Q: The target is the flagellar protein FliT from Cohnella: MITPVAEIQETLLLLIQSFDQIGALDLEDEEQVEQLEALQLLQEEWKARLDVLGLKDAASNPQIETLLQAAYQSGLEAGAKLEAFKGEISAQFAKLQEGQRMKNAYNQAYNSSEGYFIDDKK

The starting design is a 72-residue minibinder: QLKKKLKKTIKIAKKIIEEIEKLMEEADDVEDVSKVKRKKKKKKILKLIKKHLILAILILIYLLKIKIMKQQ

The two are predicted to dock like this:
């Protein structure tokens, strides 16, 4: 029988491992995007499990606090990888919007009218 | 010291979430119908990145609560 503390520790280790897995994904690959979604469904289940197990009551335990810090750190590292991919998406949209702005500016100059200005860059 | 750093990190993460929400809105503005499938995929990826950041923030809030409780 695993104690509540031991179950909390196991679940936090699973969370840490899932963050490490997310950090290794290549989101250009459709199957790996599906892997990210599947890992996040597991993380929702583990979060709910931690709540039932009483994580807030056990968090003063130094070993659990250390695992929470490790989970946060792994989450930040995976998040940095995801933010790099967000930046690639943002750059792709910025190129599309810049081309549209140049087209709109040309059309405004051609029409010699008070057209409106499209300005939705980040 | 640690509490101040954690609160600053929460602010940064919330700003990144706002940027993701703007990107998803901008994806809807792209007019090229022949690229709808790629646009939908990118919106899905952005949603998943947003979910990731929200979970990281929840863990950080938990750590902040622990540090506040220990100092009181």
């Amino acid at each position: 029988m695993i104690t509540p503390v031991a179950e909390i520790q196991e679940t936090l280790l699973l969370l840490i491992q899932s963050f490490d897995q997310i950090g290794a994904l290549d989101l250009e690959d459709e199957e790996q995007v599906e892997q990210l979604e599947a890992l996040q469904l597991l993380q929702e289940e583990w979060k709910a499990r931690l709540d039932v197990l009483g994580l807030k009551d056990a968090a003063s335990n130094p070993q659990i606090e250390t695992l929470l810090q490790a989970a946060y750190q792994s989450g930040l590292e995976a998040g940095a990888k995801l933010e790099a991919f967000k930046g690639e998406i943002s750059a792709q949209f910025a190129k599309l919007q810049e081309g549209q702005r140049m087209k709109n500016a040309y059309n405004q100059a051609y029409n010699s009218s008070e057209g409106y200005f499209i300005d939705d860059k980040k | 010291q640690l509490k101040k750093k954690l609160k600053k990190t929460i602010k940064i993460a919330k700003k990144i979430i706002e940027e993701i929400e703007k990107l998803m809105e901008e994806a809807d503005d792209v007019e090229d119908v022949s690229k709808v499938k790629r646009k939908k995929k990118k919106k899905k990826i952005l949603k998943l990145i947003k979910k990731h950041l929200i979970l990281a923030i929840l863990i950080l809030i938990y750590l902040l609560k622990i540090k506040i409780m220990k100092q009181q």

How does it sit on the target?

A: Nothing here is measured in a lab: structures and outcomes alike are computer predictions. The binder has two helices, and the second makes most of the contacts. In its middle, binder I45, L48, I49 and L55 cover a largely nonpolar stretch that includes target F19, V33, L36, L82 and F85, while binder H52 reaches the backbone of target G75 and G79. Farther along, binder I59, L60 and L63 gather around target Y72. The first helix lies alongside, touching target E83, K86, S90 and F93.

Q: Is the design predicted to be a worse binder after L6→Y?

A: No, it is predicted to bind about the same. Binder L6, early in the first helix, has no steady contact with the target. Tyrosine reaches target Y72, and binder T9 also comes against that ring, but these contacts bring no clear benefit. The starting design stays.

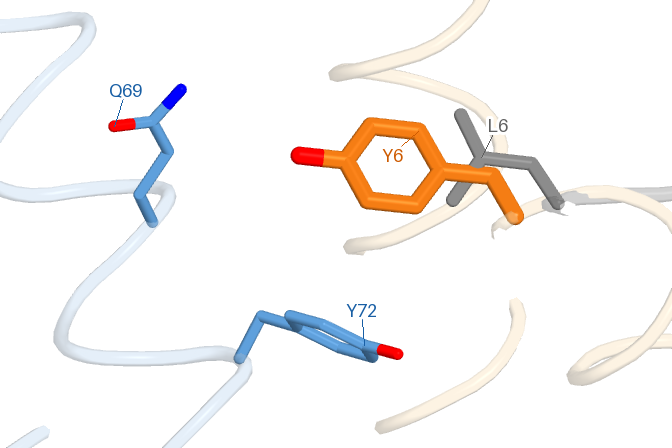
L6→Y is shown near target Q69 and Y72, with the old side chain in gray, the new one in orange and target residues in blue. These views use one predicted model apiece and draw its polar contacts as dashes; some don't hold up in repeat predictions, and the text doesn't count them.

Q: Does predicted binding survive K44→R intact?

A: Yes, intact. Binder K44, in the second helix, forms a salt bridge with target E37. Arginine keeps that bridge and also touches target V33. Elsewhere, binder Y62 moves its hydrogen bond from the backbone of target K56 to target D51. Either positive side chain seems to serve, and the mutation is not kept.

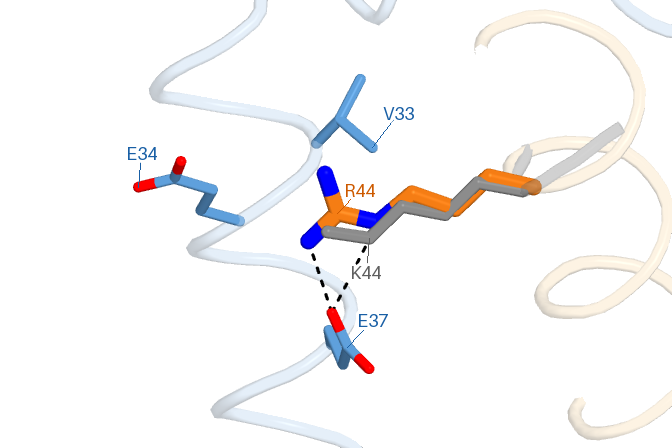
K44→R is shown with target V33, E34 and E37.

Q: Would L60→T be a step backward?

A: No, it is a predicted step forward. Both leucine and threonine at this second-helix position touch target Y72. The difference appears on the first helix, where binder L6 and T9 now meet that tyrosine and T9 forms a hydrogen bond to it. The smaller side chain may leave room for the first helix to close in. This variant becomes the best design so far.

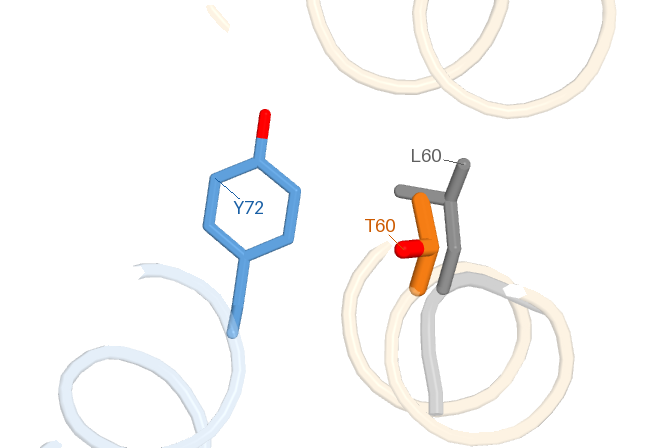
L60→T is shown beside target Y72.

Q: With T60 in place, is L6→Y expected to make the binder stick better?

A: Yes, it improves predicted binding. Binder L6 already touches target Y72 in this design. Tyrosine keeps the contact, and binder K5 joins in. The same mutation makes no clear difference alongside L60, which suggests that the broad aromatic ring pays off only once the first helix is seated against the target. The best design so far now carries L6→Y/L60→T.

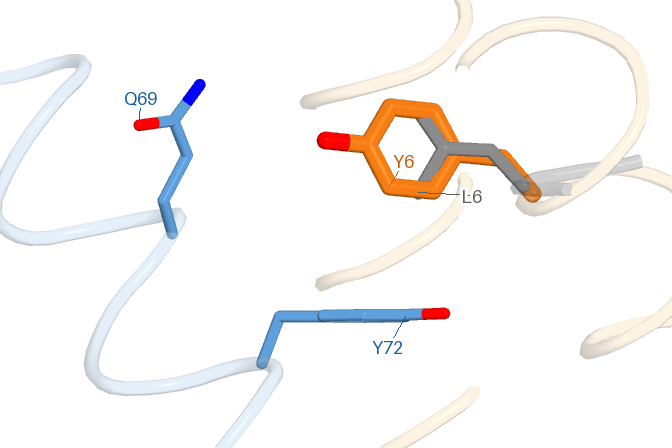
L6→Y is shown with target Q69 and Y72.

Q: Does the H52→E variant gain or lose predicted affinity compared with the best design so far?

A: It is predicted to lose a great deal. Binder H52 nestles among target F19, G75, A78, G79 and L82, with hydrogen bonds to the backbone of both glycines. Glutamate gives up those bonds for new ones to target Q40 and Q43, while lying against target F19, I22 and L82. The likely costs are the lost backbone bonds and a negative charge in nonpolar surroundings. H52 stays.

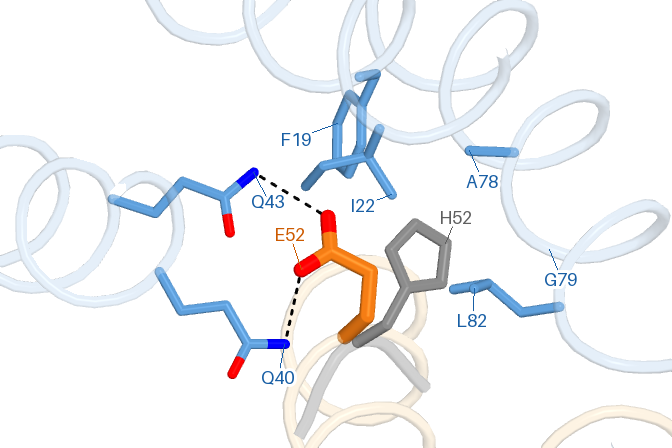
H52→E is shown among target F19, I22, Q40, Q43, A78, G79 and L82.

Q: What is the expected outcome of K42→D?

A: Probably unchanged binding. Binder K42, in the second helix, rests against target I89 and F93, and aspartate touches the same pair. A few contacts appear elsewhere, including binder I45 with target L27. The lysine has no salt bridge with the target to lose, which may be why reversing its charge is tolerated. The mutation is not carried forward.

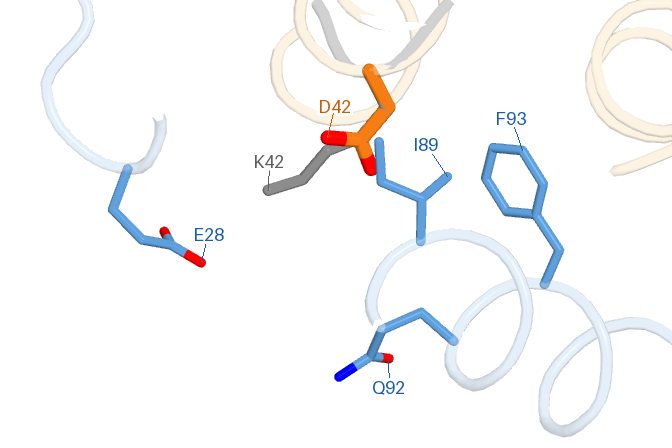
K42→D is shown with target E28, I89, Q92 and F93.

Q: Is the binder predicted to be worse after H52→W than the best design so far?

A: Yes, far worse. Tryptophan still touches target G75, A78, G79 and L82, but loses target F19 and the backbone hydrogen bonds. Neighbouring binder K51 also loses its contact with target Q40 and its salt bridge with target E44. Both replacements at position 52 give up the backbone bonds, which suggests that histidine's compact ring and its nitrogens fit this site closely. Histidine is retained.

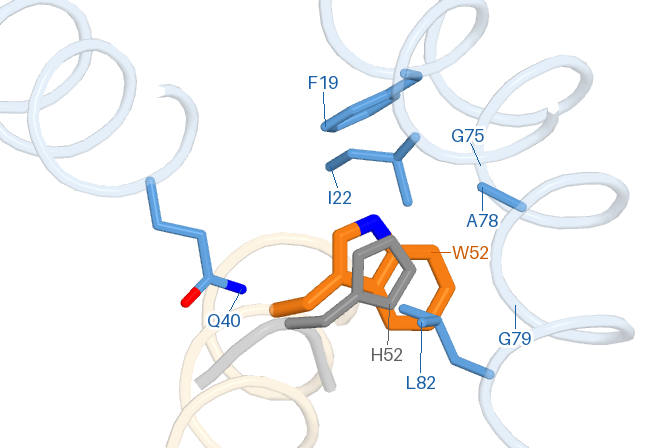
H52→W is shown among target F19, I22, Q40, G75, A78, G79 and L82.

Q: Does modelled binding come through E26→D intact?

A: Yes, it holds steady. Binder E26, near the end of the first helix, only grazes target Q97, and the shorter aspartate does the same. With the charge preserved and so little contact, there seems to be little at stake. The design keeps E26.

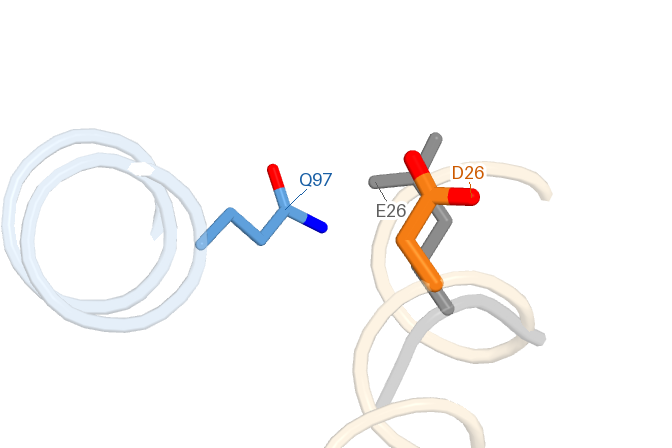
E26→D is shown near target Q97.

Q: Would L23→W set this binder back?

A: Yes, predicted binding worsens sharply. Binder L23, in the first helix, lies against target K86, S90 and F93. Tryptophan meets the same residues, while binder I16 loses contact with target E83. The bulky ring may wedge the helix away from the target, though the contacts alone do not explain so large a loss. Leucine stays.

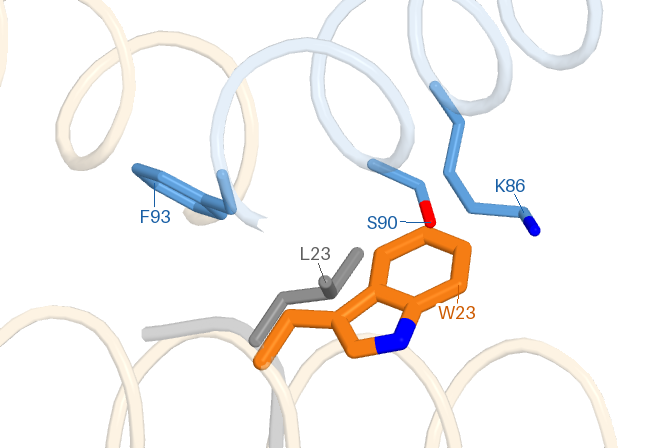
L23→W is shown with target K86, S90 and F93.

Q: Is T9→I expected to make the binder hold the target more tightly?

A: No, it makes predicted binding worse. Binder T9, in the first helix, both touches target Y72 and forms a hydrogen bond to it. Isoleucine keeps the contact and reaches target L76 as well, but it has no hydroxyl to make the bond. The added nonpolar contact apparently does not repay that loss, and T9 remains.

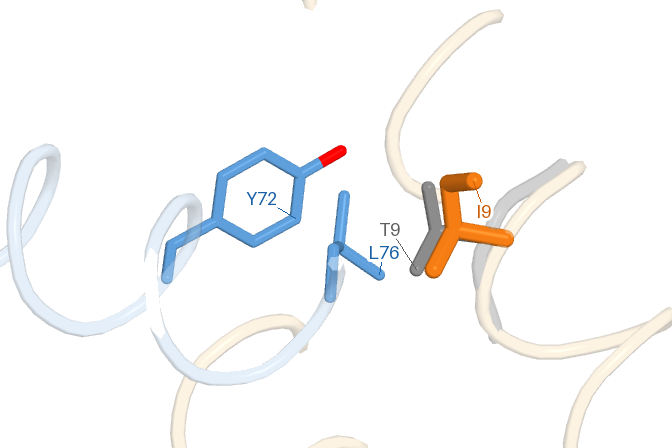
T9→I is shown beside target Y72 and L76.

Q: Does the I59→V variant gain or lose affinity in the predictions?

A: Neither; predicted affinity is conserved. Binder I59, in the second helix, touches target F19, A71 and Y72. Valine, one carbon smaller, lets go of F19 but keeps the others. A smaller branched nonpolar side chain seems sufficient, though it offers no advantage, so I59 stays.

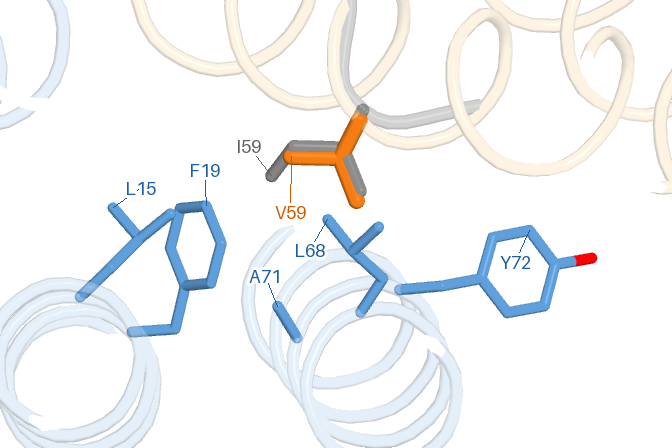
I59→V is shown among target L15, F19, L68, A71 and Y72.

Q: What outcome is expected from L58→E?

A: Probably little change in binding. Binder L58, in the second helix, lies along target K47. Glutamate keeps that contact and adds a salt bridge to the same lysine. Salt bridges often gain little overall because both charges must shed some water, and that may apply here. The mutation is not kept.

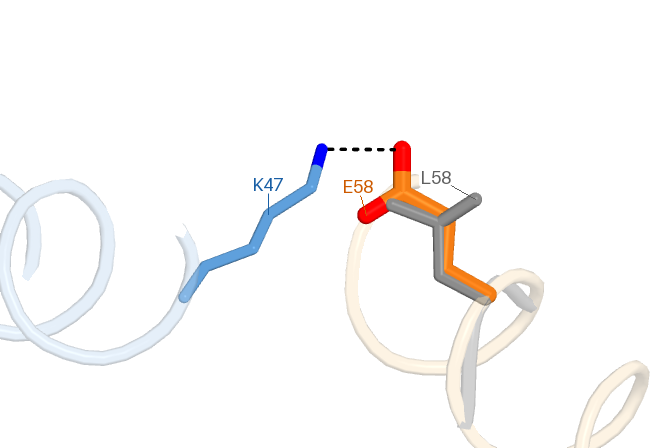
L58→E is shown beside target K47.

Q: Does L63→P give a worse predicted binder than the best design so far?

A: Yes, a much worse one. Binder L63 sits against target L68, Q69 and Y72. With proline, the binder cannot be placed reliably on the target, so its new contacts are unknown. Proline lacks the backbone hydrogen that helical bonding needs, so it plausibly disrupts the second helix as well as removing the leucine. L63 is retained.

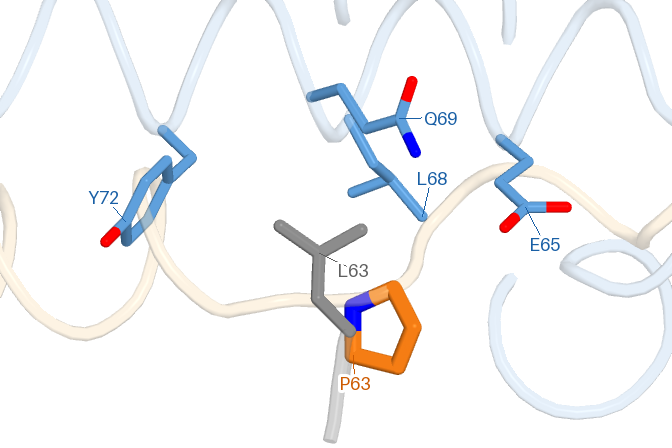
L63→P is shown with the variant laid onto the earlier design's pose, near target E65, L68, Q69 and Y72.

Q: Does predicted binding survive K39→I?

A: Yes, and it improves. Binder K39, early in the second helix, only brushes target F93 and L96, whereas isoleucine settles against both. A branched hydrocarbon side chain probably suits this nonpolar patch better than a flexible, charged one. The best design so far becomes L6→Y/K39→I/L60→T.

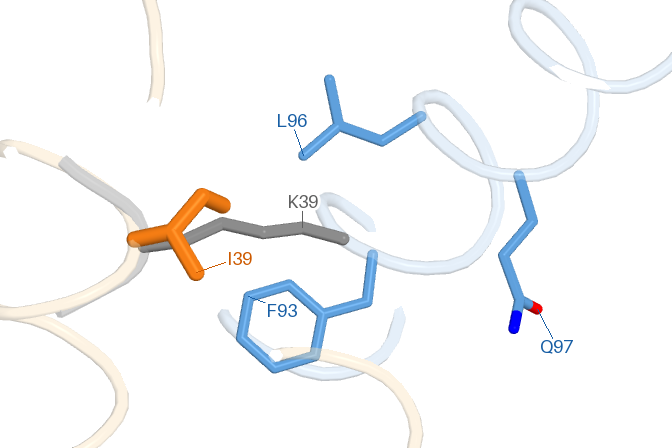
K39→I is shown with target F93, L96 and Q97.

Q: Would L46→R be a step backward?

A: Yes, predicted binding falls steeply. Binder L46, in the second helix, fits against target K86, I89 and F93. Arginine finds no stable contact, and the binder shifts on the target. New contacts form, such as a hydrogen bond from binder R38 to target Q92, but binder K5 and Y6 leave target Y72 and binder T9 loses its hydrogen bond there. A long, positive side chain probably cannot fit between nonpolar residues and a lysine. L46 stays.

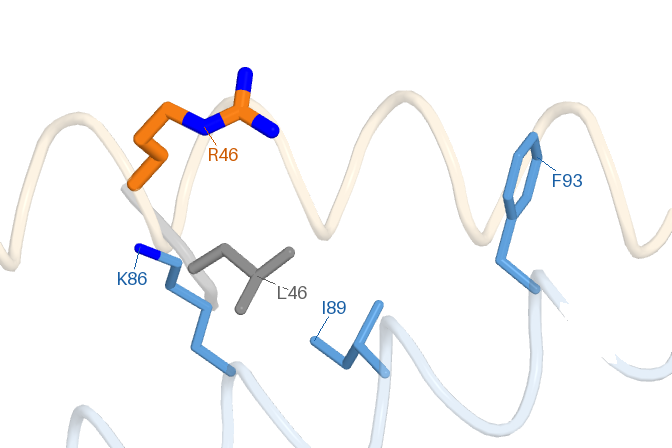
L46→R is shown with target K86, I89 and F93.

Q: Is A27→I predicted to make the binder stick better?

A: No, predicted binding stays roughly where it is. Binder A27, at the end of the first helix, touches target F93, as does isoleucine. Binder E26 and V30 gain contact with that ring, but other interactions go, including binder L23 with target K86 and the hydrogen bond from binder E31 to target Q100. The gains and losses may cancel, and alanine remains.

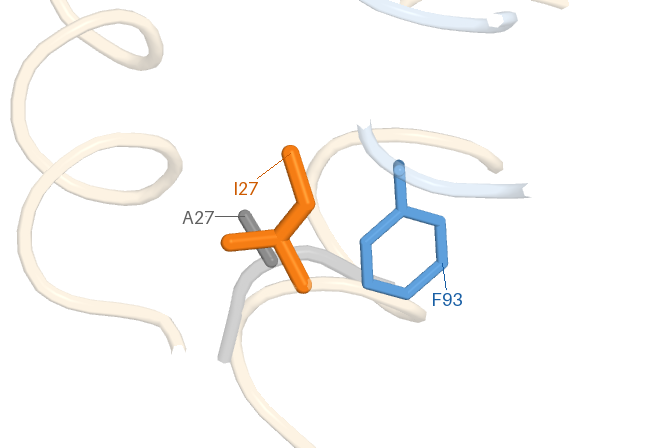
A27→I is shown beside target F93.

Q: With I39 now present, does K42→D gain or lose predicted affinity?

A: Neither; it is again conserved. Aspartate keeps the lysine's contacts with target I89 and F93. Binder K44 and I45 pick up target V33 and L27 respectively, while binder I39 loses target F93 and binder K44 loses its salt bridge with target E34. Charge at position 42 seems to matter little in either setting, and the mutation is not adopted.

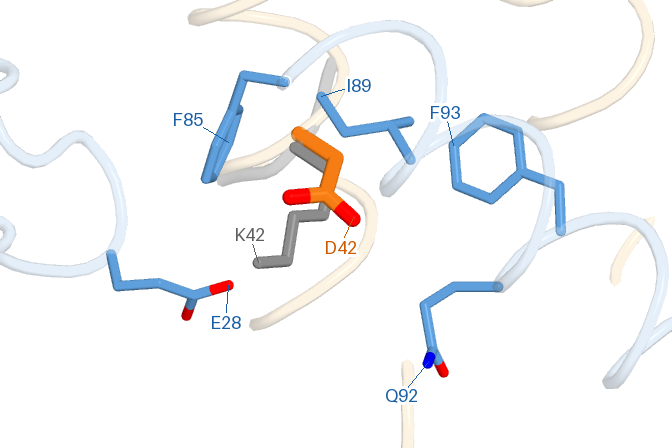
K42→D is shown among target E28, F85, I89, Q92 and F93.

Q: Which design comes out best overall?

A: The one carrying L6→Y/K39→I/L60→T, which is predicted to bind far better than the start and has a confidently modelled interface. Its sequence is: QLKKKYKKTIKIAKKIIEEIEKLMEEADDVEDVSKVKRIKKKKKILKLIKKHLILAILITIYLLKIKIMKQQ

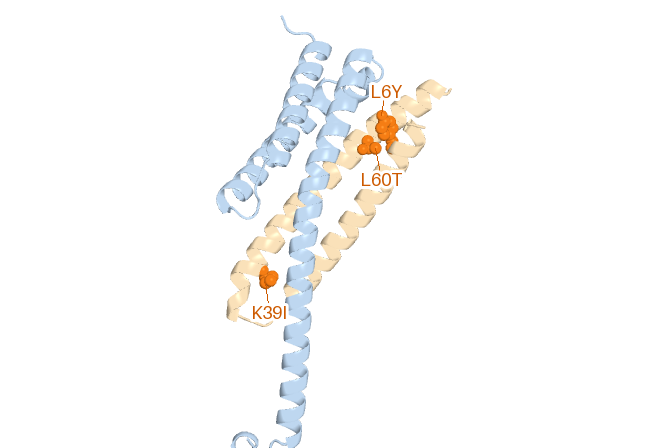
The whole final complex is shown with the target in pale blue, the binder in pale orange and the side chains from L6→Y/K39→I/L60→T as orange spheres.

Q: What does this target want from a binder?

A: The predictions favor a long helix with a largely nonpolar face, supported by another helix alongside. At the centre, they favor histidine at binder position 52, bonded to the backbone of target G75 and G79. Binder I45, L48, I49 and L55 line the interface nearby, though no variant tests them.

Around target Y72, they favor threonine at binder position 60, a hydrogen-bonding threonine at 9 and, once T60 is present, tyrosine at 6. Around target I89, F93 and L96, they favor medium-sized nonpolar side chains: leucine at binder positions 23 and 46, and isoleucine at 39. Binder positions 26, 27, 42, 44, 58 and 59 tolerate the replacements tried, so an extra contact or salt bridge does not by itself bring a predicted gain.

The predictions weigh against glutamate or tryptophan at binder position 52, tryptophan's bulk at 23, arginine at 46, proline within the helix at 63, and trading the hydroxyl at 9 for more nonpolar contact.